Side-chain replacements in a minibinder against a bacterial Hsp20 protein

A tryptophan is the most distinctive residue of this site on a bacterial Hsp20/alpha crystallin family protein. It sits near a strand that mixes charged, polar and hydrophobic side chains. Each effect on binding described here, like each structure, is computed by a prediction model and has not been measured in a laboratory.

Target sequence: MARDAFRFLPLFLPGAQTARQPEWQPSVDVYRSRNGWLVKFDLAGVHPKDVEWSVAGNALTVRGARRDSLMEEGCRHYHMEITYSRFERRVEVPGDLSSARITTEYRDGMLLVRIEEAGT

Starting minibinder, 63 residues: MKVIEKKVYKETVGGIDYIVLRIILDDGSTIRFYEREDDDKSDEEIIEELLKYAKEFLKRRNQ

Predicted structure:
């Protein structure tokens, strides 16, 4: 006798547990400029005071948090797609960034990091 | 566009000590110019360098 155990069990993720939302990873564009690099991060909804950057060797890292700052009272969640979490994005470029001149610009949810190489 | 606010302060970023010039423009932009602290330069000298650089930067931006 062949024992066929057909199970019509629904495939459930462990949804009874609180599922973790994936951490948001900001999108990035990297441009090669005449004097170095221009790195643009899409940080829509992030307050500029909640953004930090650092450089180490050939890497630029941007980190922070995107918070839900909705001020309207009496709202209930209905459909939520935006990730409100801490974030960290690391970008590598050729060269050593430790002596570069850094200028940042934040506008309209975009962070622009200008990296100017010395003596190019 | 016009400078609404200009502030100089110190900040440590990734273990590196900076003097920072922050400028807020009337178009909603916030711009930060970073220069390392240097034992061989006074803070005043570094601030003067930042102000010169920012002035040239903003001049080119406004063209």
């Amino acid at each position: 006798m062949a024992r066929d155990a057909f199970r019509f069990l629904p495939l459930f993720l462990p949804g009874a547990q609180t599922a973790r939302q994936p951490e948001w990873q900001p999108s990035v564009d990297v441009y090669r400029s005449r004097n170095g690099w221009l790195v643009k991060f899409d940080l829509a909804g992030v307050h500029p005071k909640d953004v930090e950057w650092s450089v180490a060797g050939n890497a630029l890292t941007v980190r922070g948090a995107r918070r839900d700052s909705l001020m309207e009272e009496g709202c209930r969640h209905y459909h939520m797609e935006i990730t409100y979490s801490r974030f960290e994005r690391r970008v590598e470029v050729p060269g050593d960034l430790s002596s570069a001149r850094i200028t940042t610009e934040y506008r309209d949810g975009m962070l622009l990091v200008r990296i100017e190489e010395a003596g190019t | 566009m016009k400078v609404i606010e200009k502030k100089v302060y110190k900040e440590t970023v990734g273990g590196i000590d900076y003097i920072v010039l922050r400028i807020i423009l009337d178009d909603g932009s916030t711009i930060r110019f970073y220069e390392r602290e240097d034992d061989d330069k006074s803070d005043e000298e570094i601030i003067e360098e930042l102000l010169k650089y920012a002035k040239e930067f903003l001049k080119r931006r406004n063209q």

The binder's third strand pairs with the target, its T30, R32 and Y34 making backbone hydrogen bonds to target Y106, T104 and I102. Binder V13, Y18 and Y34 gather around the tryptophan, target W53, while the binder's helix presents Y53, F57 and R61 to charged target residues. Each design is made from, and compared with, the best so far, which I call the parent sequence.

D27E/F57Y makes predicted binding about the same. Binder E27, in a loop, keeps the aspartate's salt bridge to target R107. On the helix, Y57 still rests against target R114, adding contact with T103 and a hydrogen bond to E105. The extra contacts bring no clear benefit, and neither replacement is kept.

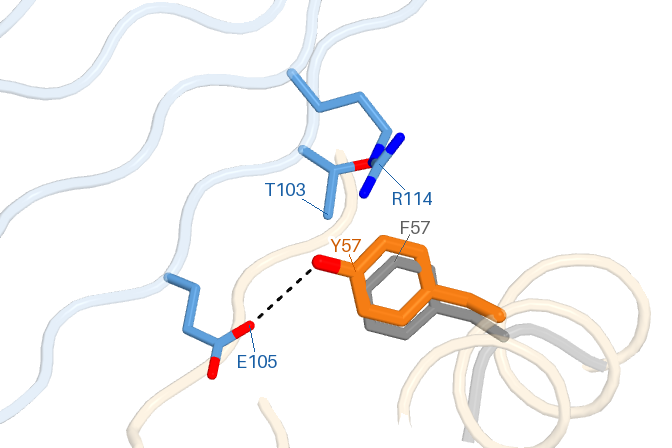
Binder F57Y beside target T103, E105 and R114, with the old side chain gray, the new one orange and target residues blue. Here and below, any dashes link polar atoms that lie close in one sampled model; the description keeps to bonds found in a majority of the models.

The computed outcome of E35P/F57Y is essentially no change. Proline in the third strand gives up the salt bridge to target R101, while Y57 repeats its added contacts. Binder R36 now leans on R101 despite their like charges. The bridge appears dispensable in this combination, and the parent sequence stays.

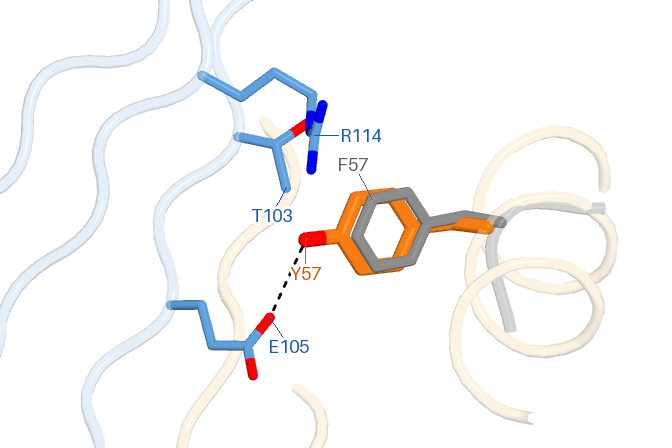
Binder F57Y with target T103, E105 and R114.

Next is S29T/E49I/R60E. Predicted verdict: a loss. Binder T29 touches target E105 as well as R107, helix residue I49 grazes target R101, and position 60 has no lasting contact before or after. These contacts do not explain the decline, and the design is dropped.

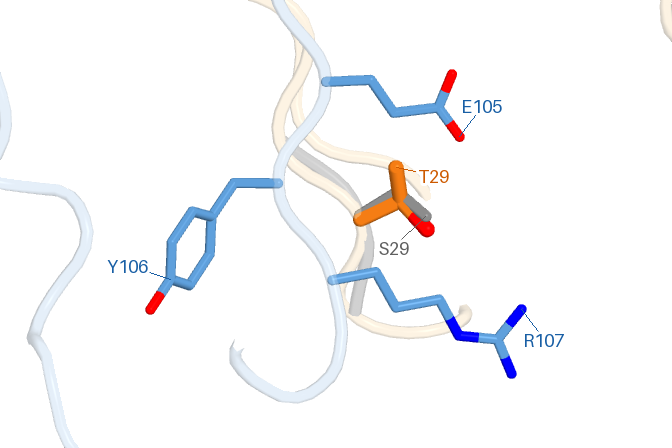
Binder S29T with target E105, Y106 and R107.

With V13I/T30I, the binder is expected to bind the target more readily. In the first strand, I13 covers target W53 and S54 as valine did. Binder I30 keeps the backbone bond to target Y106 and newly reaches P48, whose nonpolar ring plausibly suits isoleucine better than threonine. Neither replacement can be credited separately, and both enter the parent sequence.

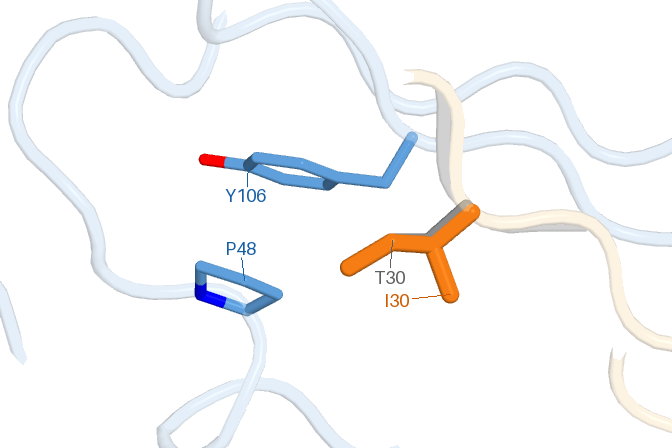
Binder T30I with target P48 and Y106.

Looking at I13A/I30Y/R32K/R61A, the predicted verdict is strongly unfavorable, and the binder cannot be placed reliably. The alanines remove side chains that met target W53 and E105, and tyrosine may be too bulky beside target P48. Any of the replacements could contribute, and none is kept.

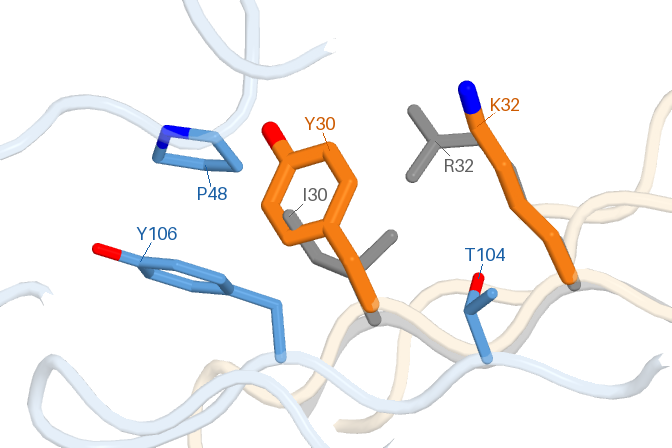
Binder I30Y and R32K with target P48, T104 and Y106.

Y18R/S29I/R32H/Y53M makes modelled binding weaker. Binder R18 still meets target W53, H32 preserves the strand pairing, and I29 adds contact with target E105. However, M53 loses tyrosine's hydrogen bond to target E116, and binder D27 and F57 let go of target R107 and R114. The cost may be spread across these losses, and the parent sequence stands.

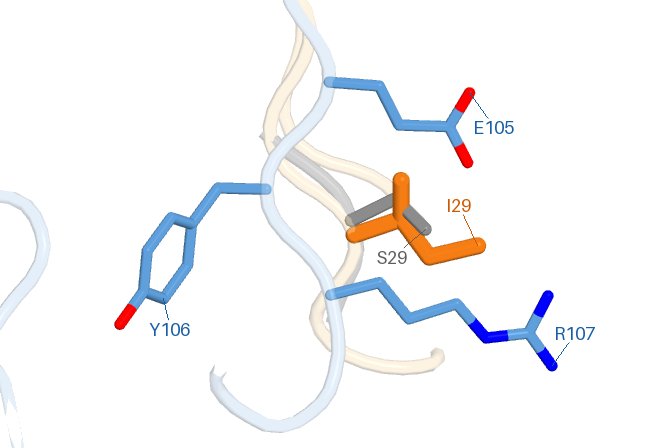
Binder S29I with target E105, Y106 and R107.

The predicted outcome of V3I/R22K/D27E/E49I is an improvement. Binder positions 3 and 22 stay off the interface, and I49 only brushes target R101. The longer E27 retains the salt bridge to target R107 and adds a backbone hydrogen bond to it, though it approaches the like-charged E105. D27E and E49I have both appeared in designs that gained nothing, so the cause is uncertain. All four replacements are carried forward.

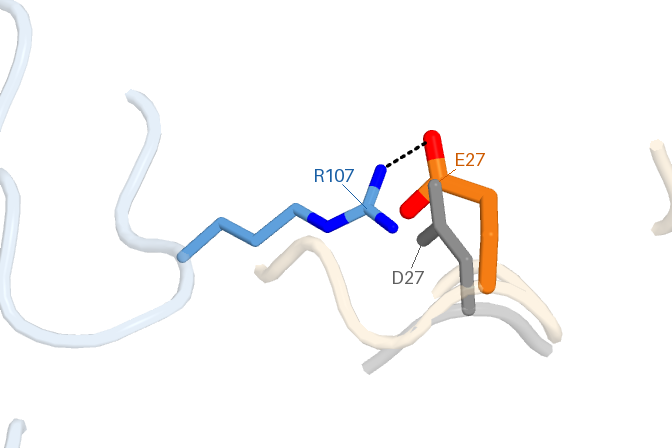
Binder D27E with target R107.

Next is I13L/R32N/F57Y. Computed verdict: neutral. Binder L13 holds target W53 but loses S54, N32 maintains the backbone bond to target T104, and Y57 again hydrogen bonds to target E105. F57Y has now featured in three designs without a clear gain, and the parent sequence is unchanged.

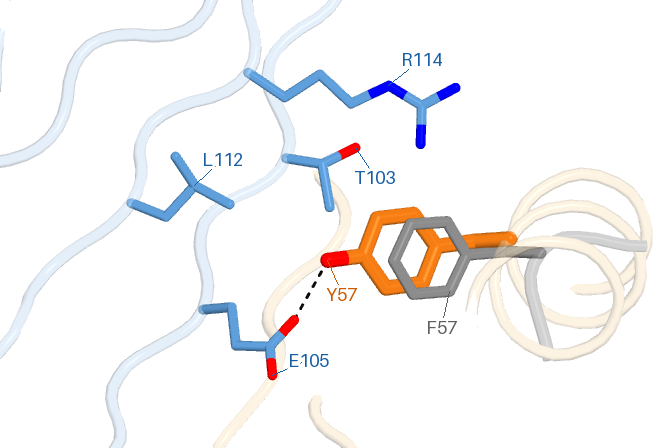
Binder F57Y with target T103, E105, L112 and R114.

With R32L/Y53Q/R61L, the binder is predicted to bind less readily. L32 still pairs with target T104, but Q53 lacks the hydrogen bond to target E116, and L61 cannot form arginine's salt bridge to target E105. Binder S29 also parts from E105. Leaving that carboxylate without its partners is a plausible cause, and the design is set aside.

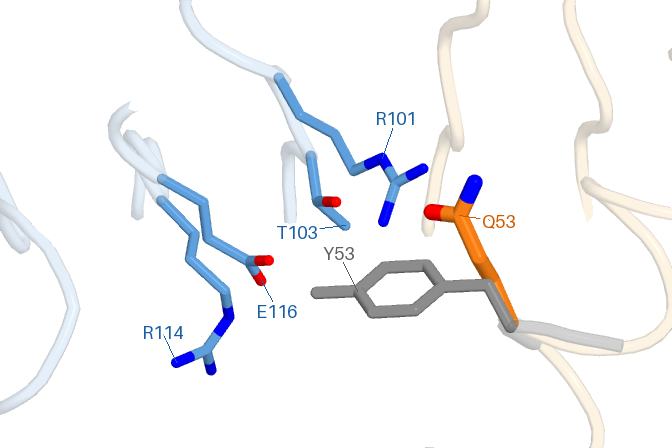
Binder Y53Q with target R101, T103, R114 and E116.

Looking at I13L/Y34I/Y53H, the modelled verdict is strongly unfavorable. Binder I34 still touches target W53 and I102, but tyrosine's hydrogen bond to W53 is gone, as is binder Y18's contact there. L13 again loses target S54, and H53 hydrogen bonds to target R101 instead of E116. Since I13L was tolerated earlier, I suspect the loss of Y34, although H53 cannot be cleared. Nothing is retained.

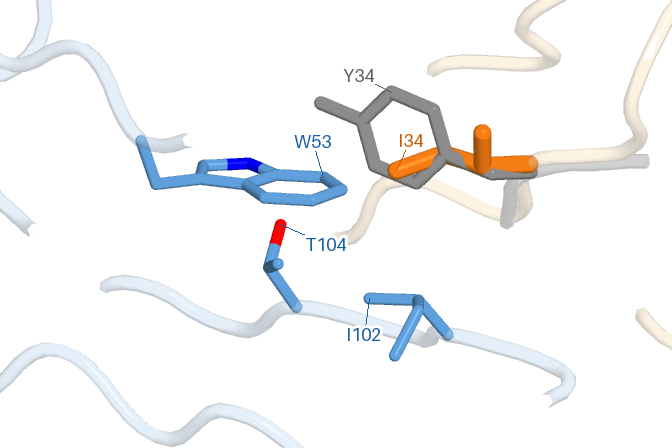
Binder Y34I with target W53, I102 and T104.

K6E/Y53M makes little difference to predicted binding. Position 6, in the binder's first strand, has no stable target contact either way. M53 lies against target R101 without tyrosine's hydrogen bond to E116, which suggests that this bond is optional. The parent sequence remains as it is.

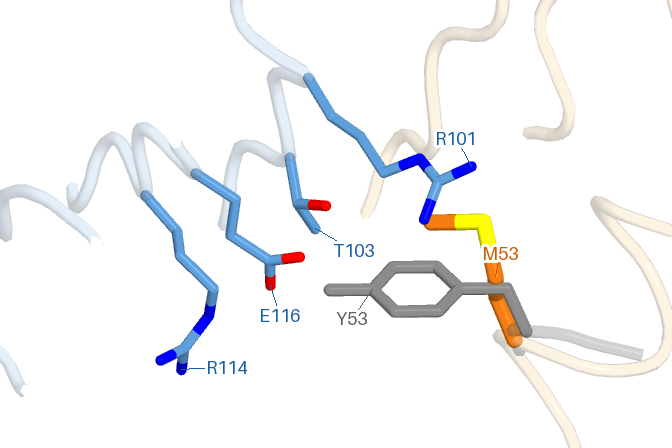
Binder Y53M with target R101, T103, R114 and E116.

The computed outcome of I30L/I31H/F33Y is a large loss, with no dependable bound arrangement. In the parent sequence, which stays, these third-strand residues rest on target P48, E105 and T103, respectively. Added polarity at binder positions 31 and 33 might disturb that packing or the binder's own fold.

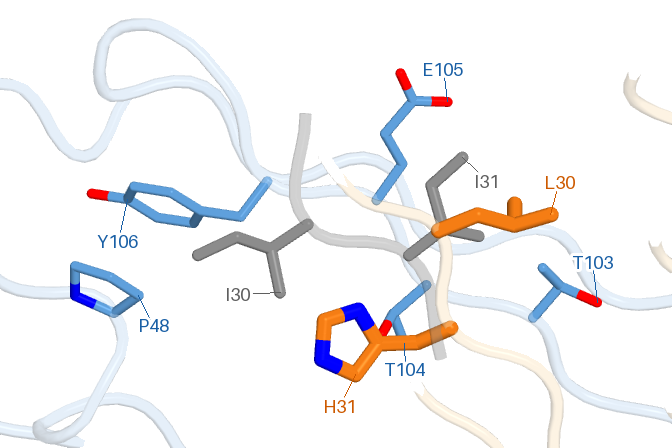
Binder I30L and I31H, overlaid on the parent sequence's pose, with target P48, T103, T104, E105 and Y106.

Next is R32I/F33Q/Y53Q. Predicted verdict: a large loss, and the design is discarded. The complex is too uncertain for new contacts to be read. Glutamine replaces the aromatic rings that lay on target T103 and R101. Binder position 32 has kept its pairing through several earlier replacements, so the missing rings seem the likelier cause.

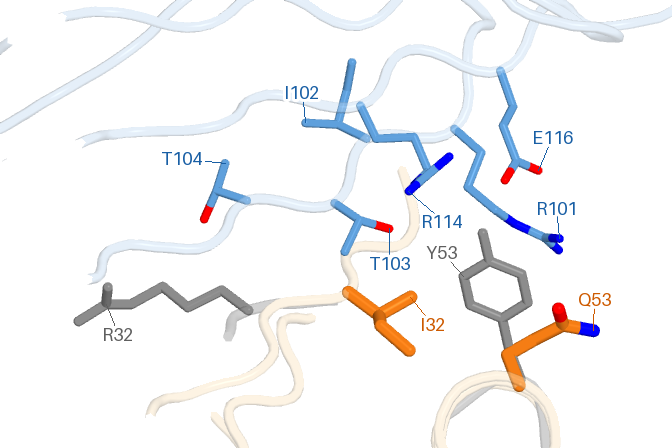
Binder R32I and Y53Q, overlaid on the parent sequence's pose, with target R101, I102, T103, T104, R114 and E116.

With I30L/R32F/F33M/I49F, the binder is expected to bind far less readily, and it finds no convincing position on the target. The old side chains sat by target P48, T104, T103 and R101. Every new one is hydrophobic, so greasiness alone appears insufficient and shape probably matters. None is adopted.

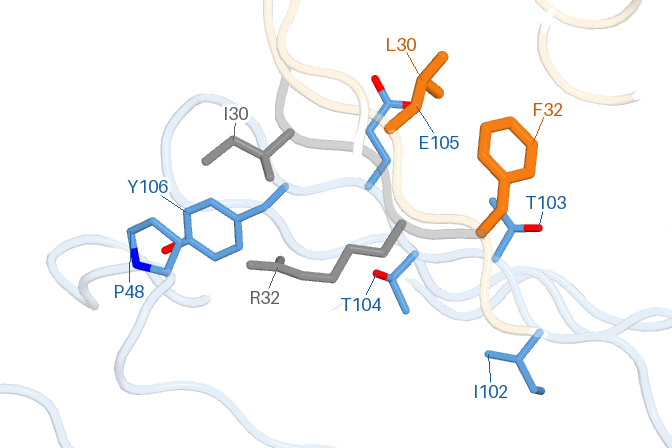
Binder I30L and R32F, overlaid on the parent sequence's pose, with target P48, I102, T103, T104, E105 and Y106.

Looking at G28V/R32N/F33W/F57Q, the computed verdict is strongly unfavorable, again without a trustworthy complex. Valine restricts the binder's backbone near target Y106, tryptophan enlarges the ring facing T103, and glutamine removes a ring near R114. This design, also dropped, shares the loss of binder F33 with the previous three, although none isolates it.

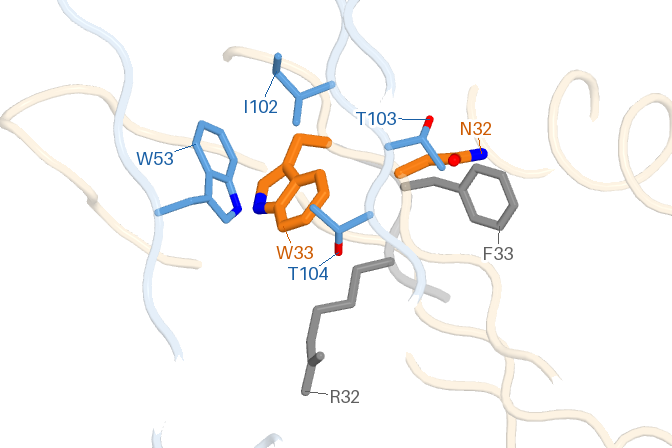
Binder F33W and R32N, overlaid on the parent sequence's pose, with target W53, I102, T103 and T104.

E11K/R32N/Y53M makes predicted binding stronger. In the first strand, K11 comes just within reach of target E52, where glutamate had no steady contact. N32 keeps the pairing with target T104, and M53 stays on target R101 while giving up E116. R32N and Y53M each appeared in neutral designs, so the charge reversal near E52 is an attractive explanation, though the contact is marginal and unisolated. All three join the parent sequence.

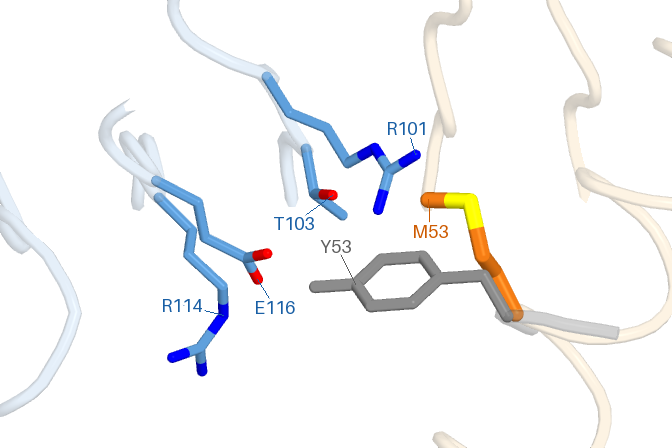
Binder Y53M with target R101, T103, R114 and E116.

The modelled outcome of E27R/N32H is no appreciable change. Binder R27 loses the salt bridge to target R107 and only skims it, but the like-charge approach to target E105 also disappears, so the effects may offset. H32 keeps the backbone bond to target T104. Neither replacement is taken up.

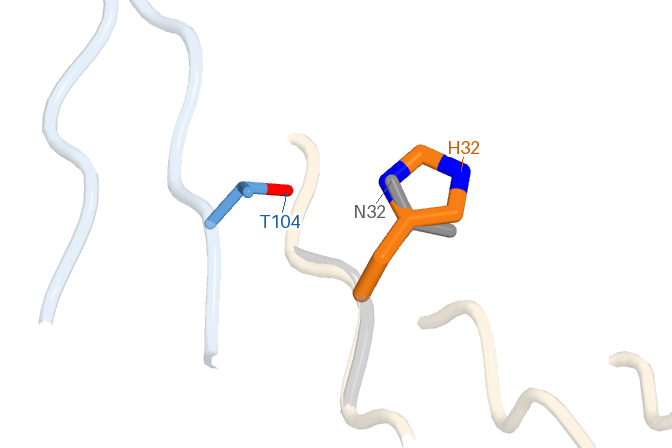
Binder N32H with target T104.

The best design overall is V3I/E11K/V13I/R22K/D27E/T30I/R32N/E49I/Y53M. It is predicted to bind far better than the starting minibinder, and its interface is modelled with confidence.

Final sequence: MKIIEKKVYKKTIGGIDYIVLKIILDEGSIINFYEREDDDKSDEEIIEILLKMAKEFLKRRNQ

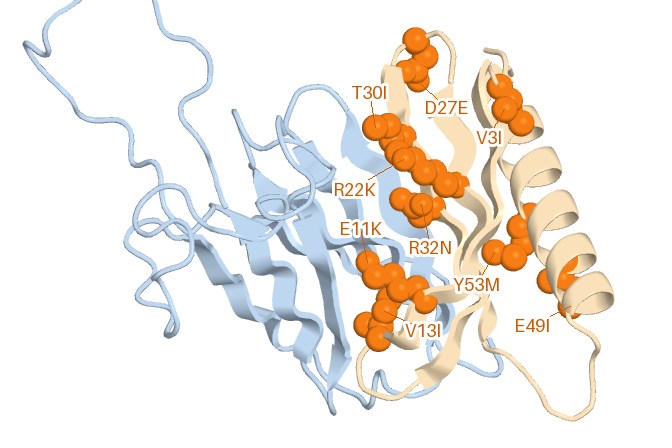
The final complex, with the target pale blue, the binder pale orange and side chains that differ from the start as orange spheres.

The predictions favor a binder strand paired with target I102, T104 and Y106, supported by closely fitting side chains. On the binder, that means isoleucine at 30 against target P48, isoleucine at 31 against E105, phenylalanine at 33 over T103, and tyrosine at 34 to both pack on and hydrogen bond to W53. Around that strand, they favor a branched hydrophobic residue at binder position 13 beside target W53, methionine or tyrosine at 53 against target R101, and arginine at 61 with serine at 29 for target E105. Lysine at binder position 11 may help near target E52.

Binder position 32 works through its backbone and accommodates arginine, asparagine or histidine, while the salt bridges from positions 27 and 35 appear negotiable. The predictions argue against replacing binder F33 or Y34, disturbing I30 and I31, or removing R61, bearing in mind that each of these warnings comes from designs with several replacements at once.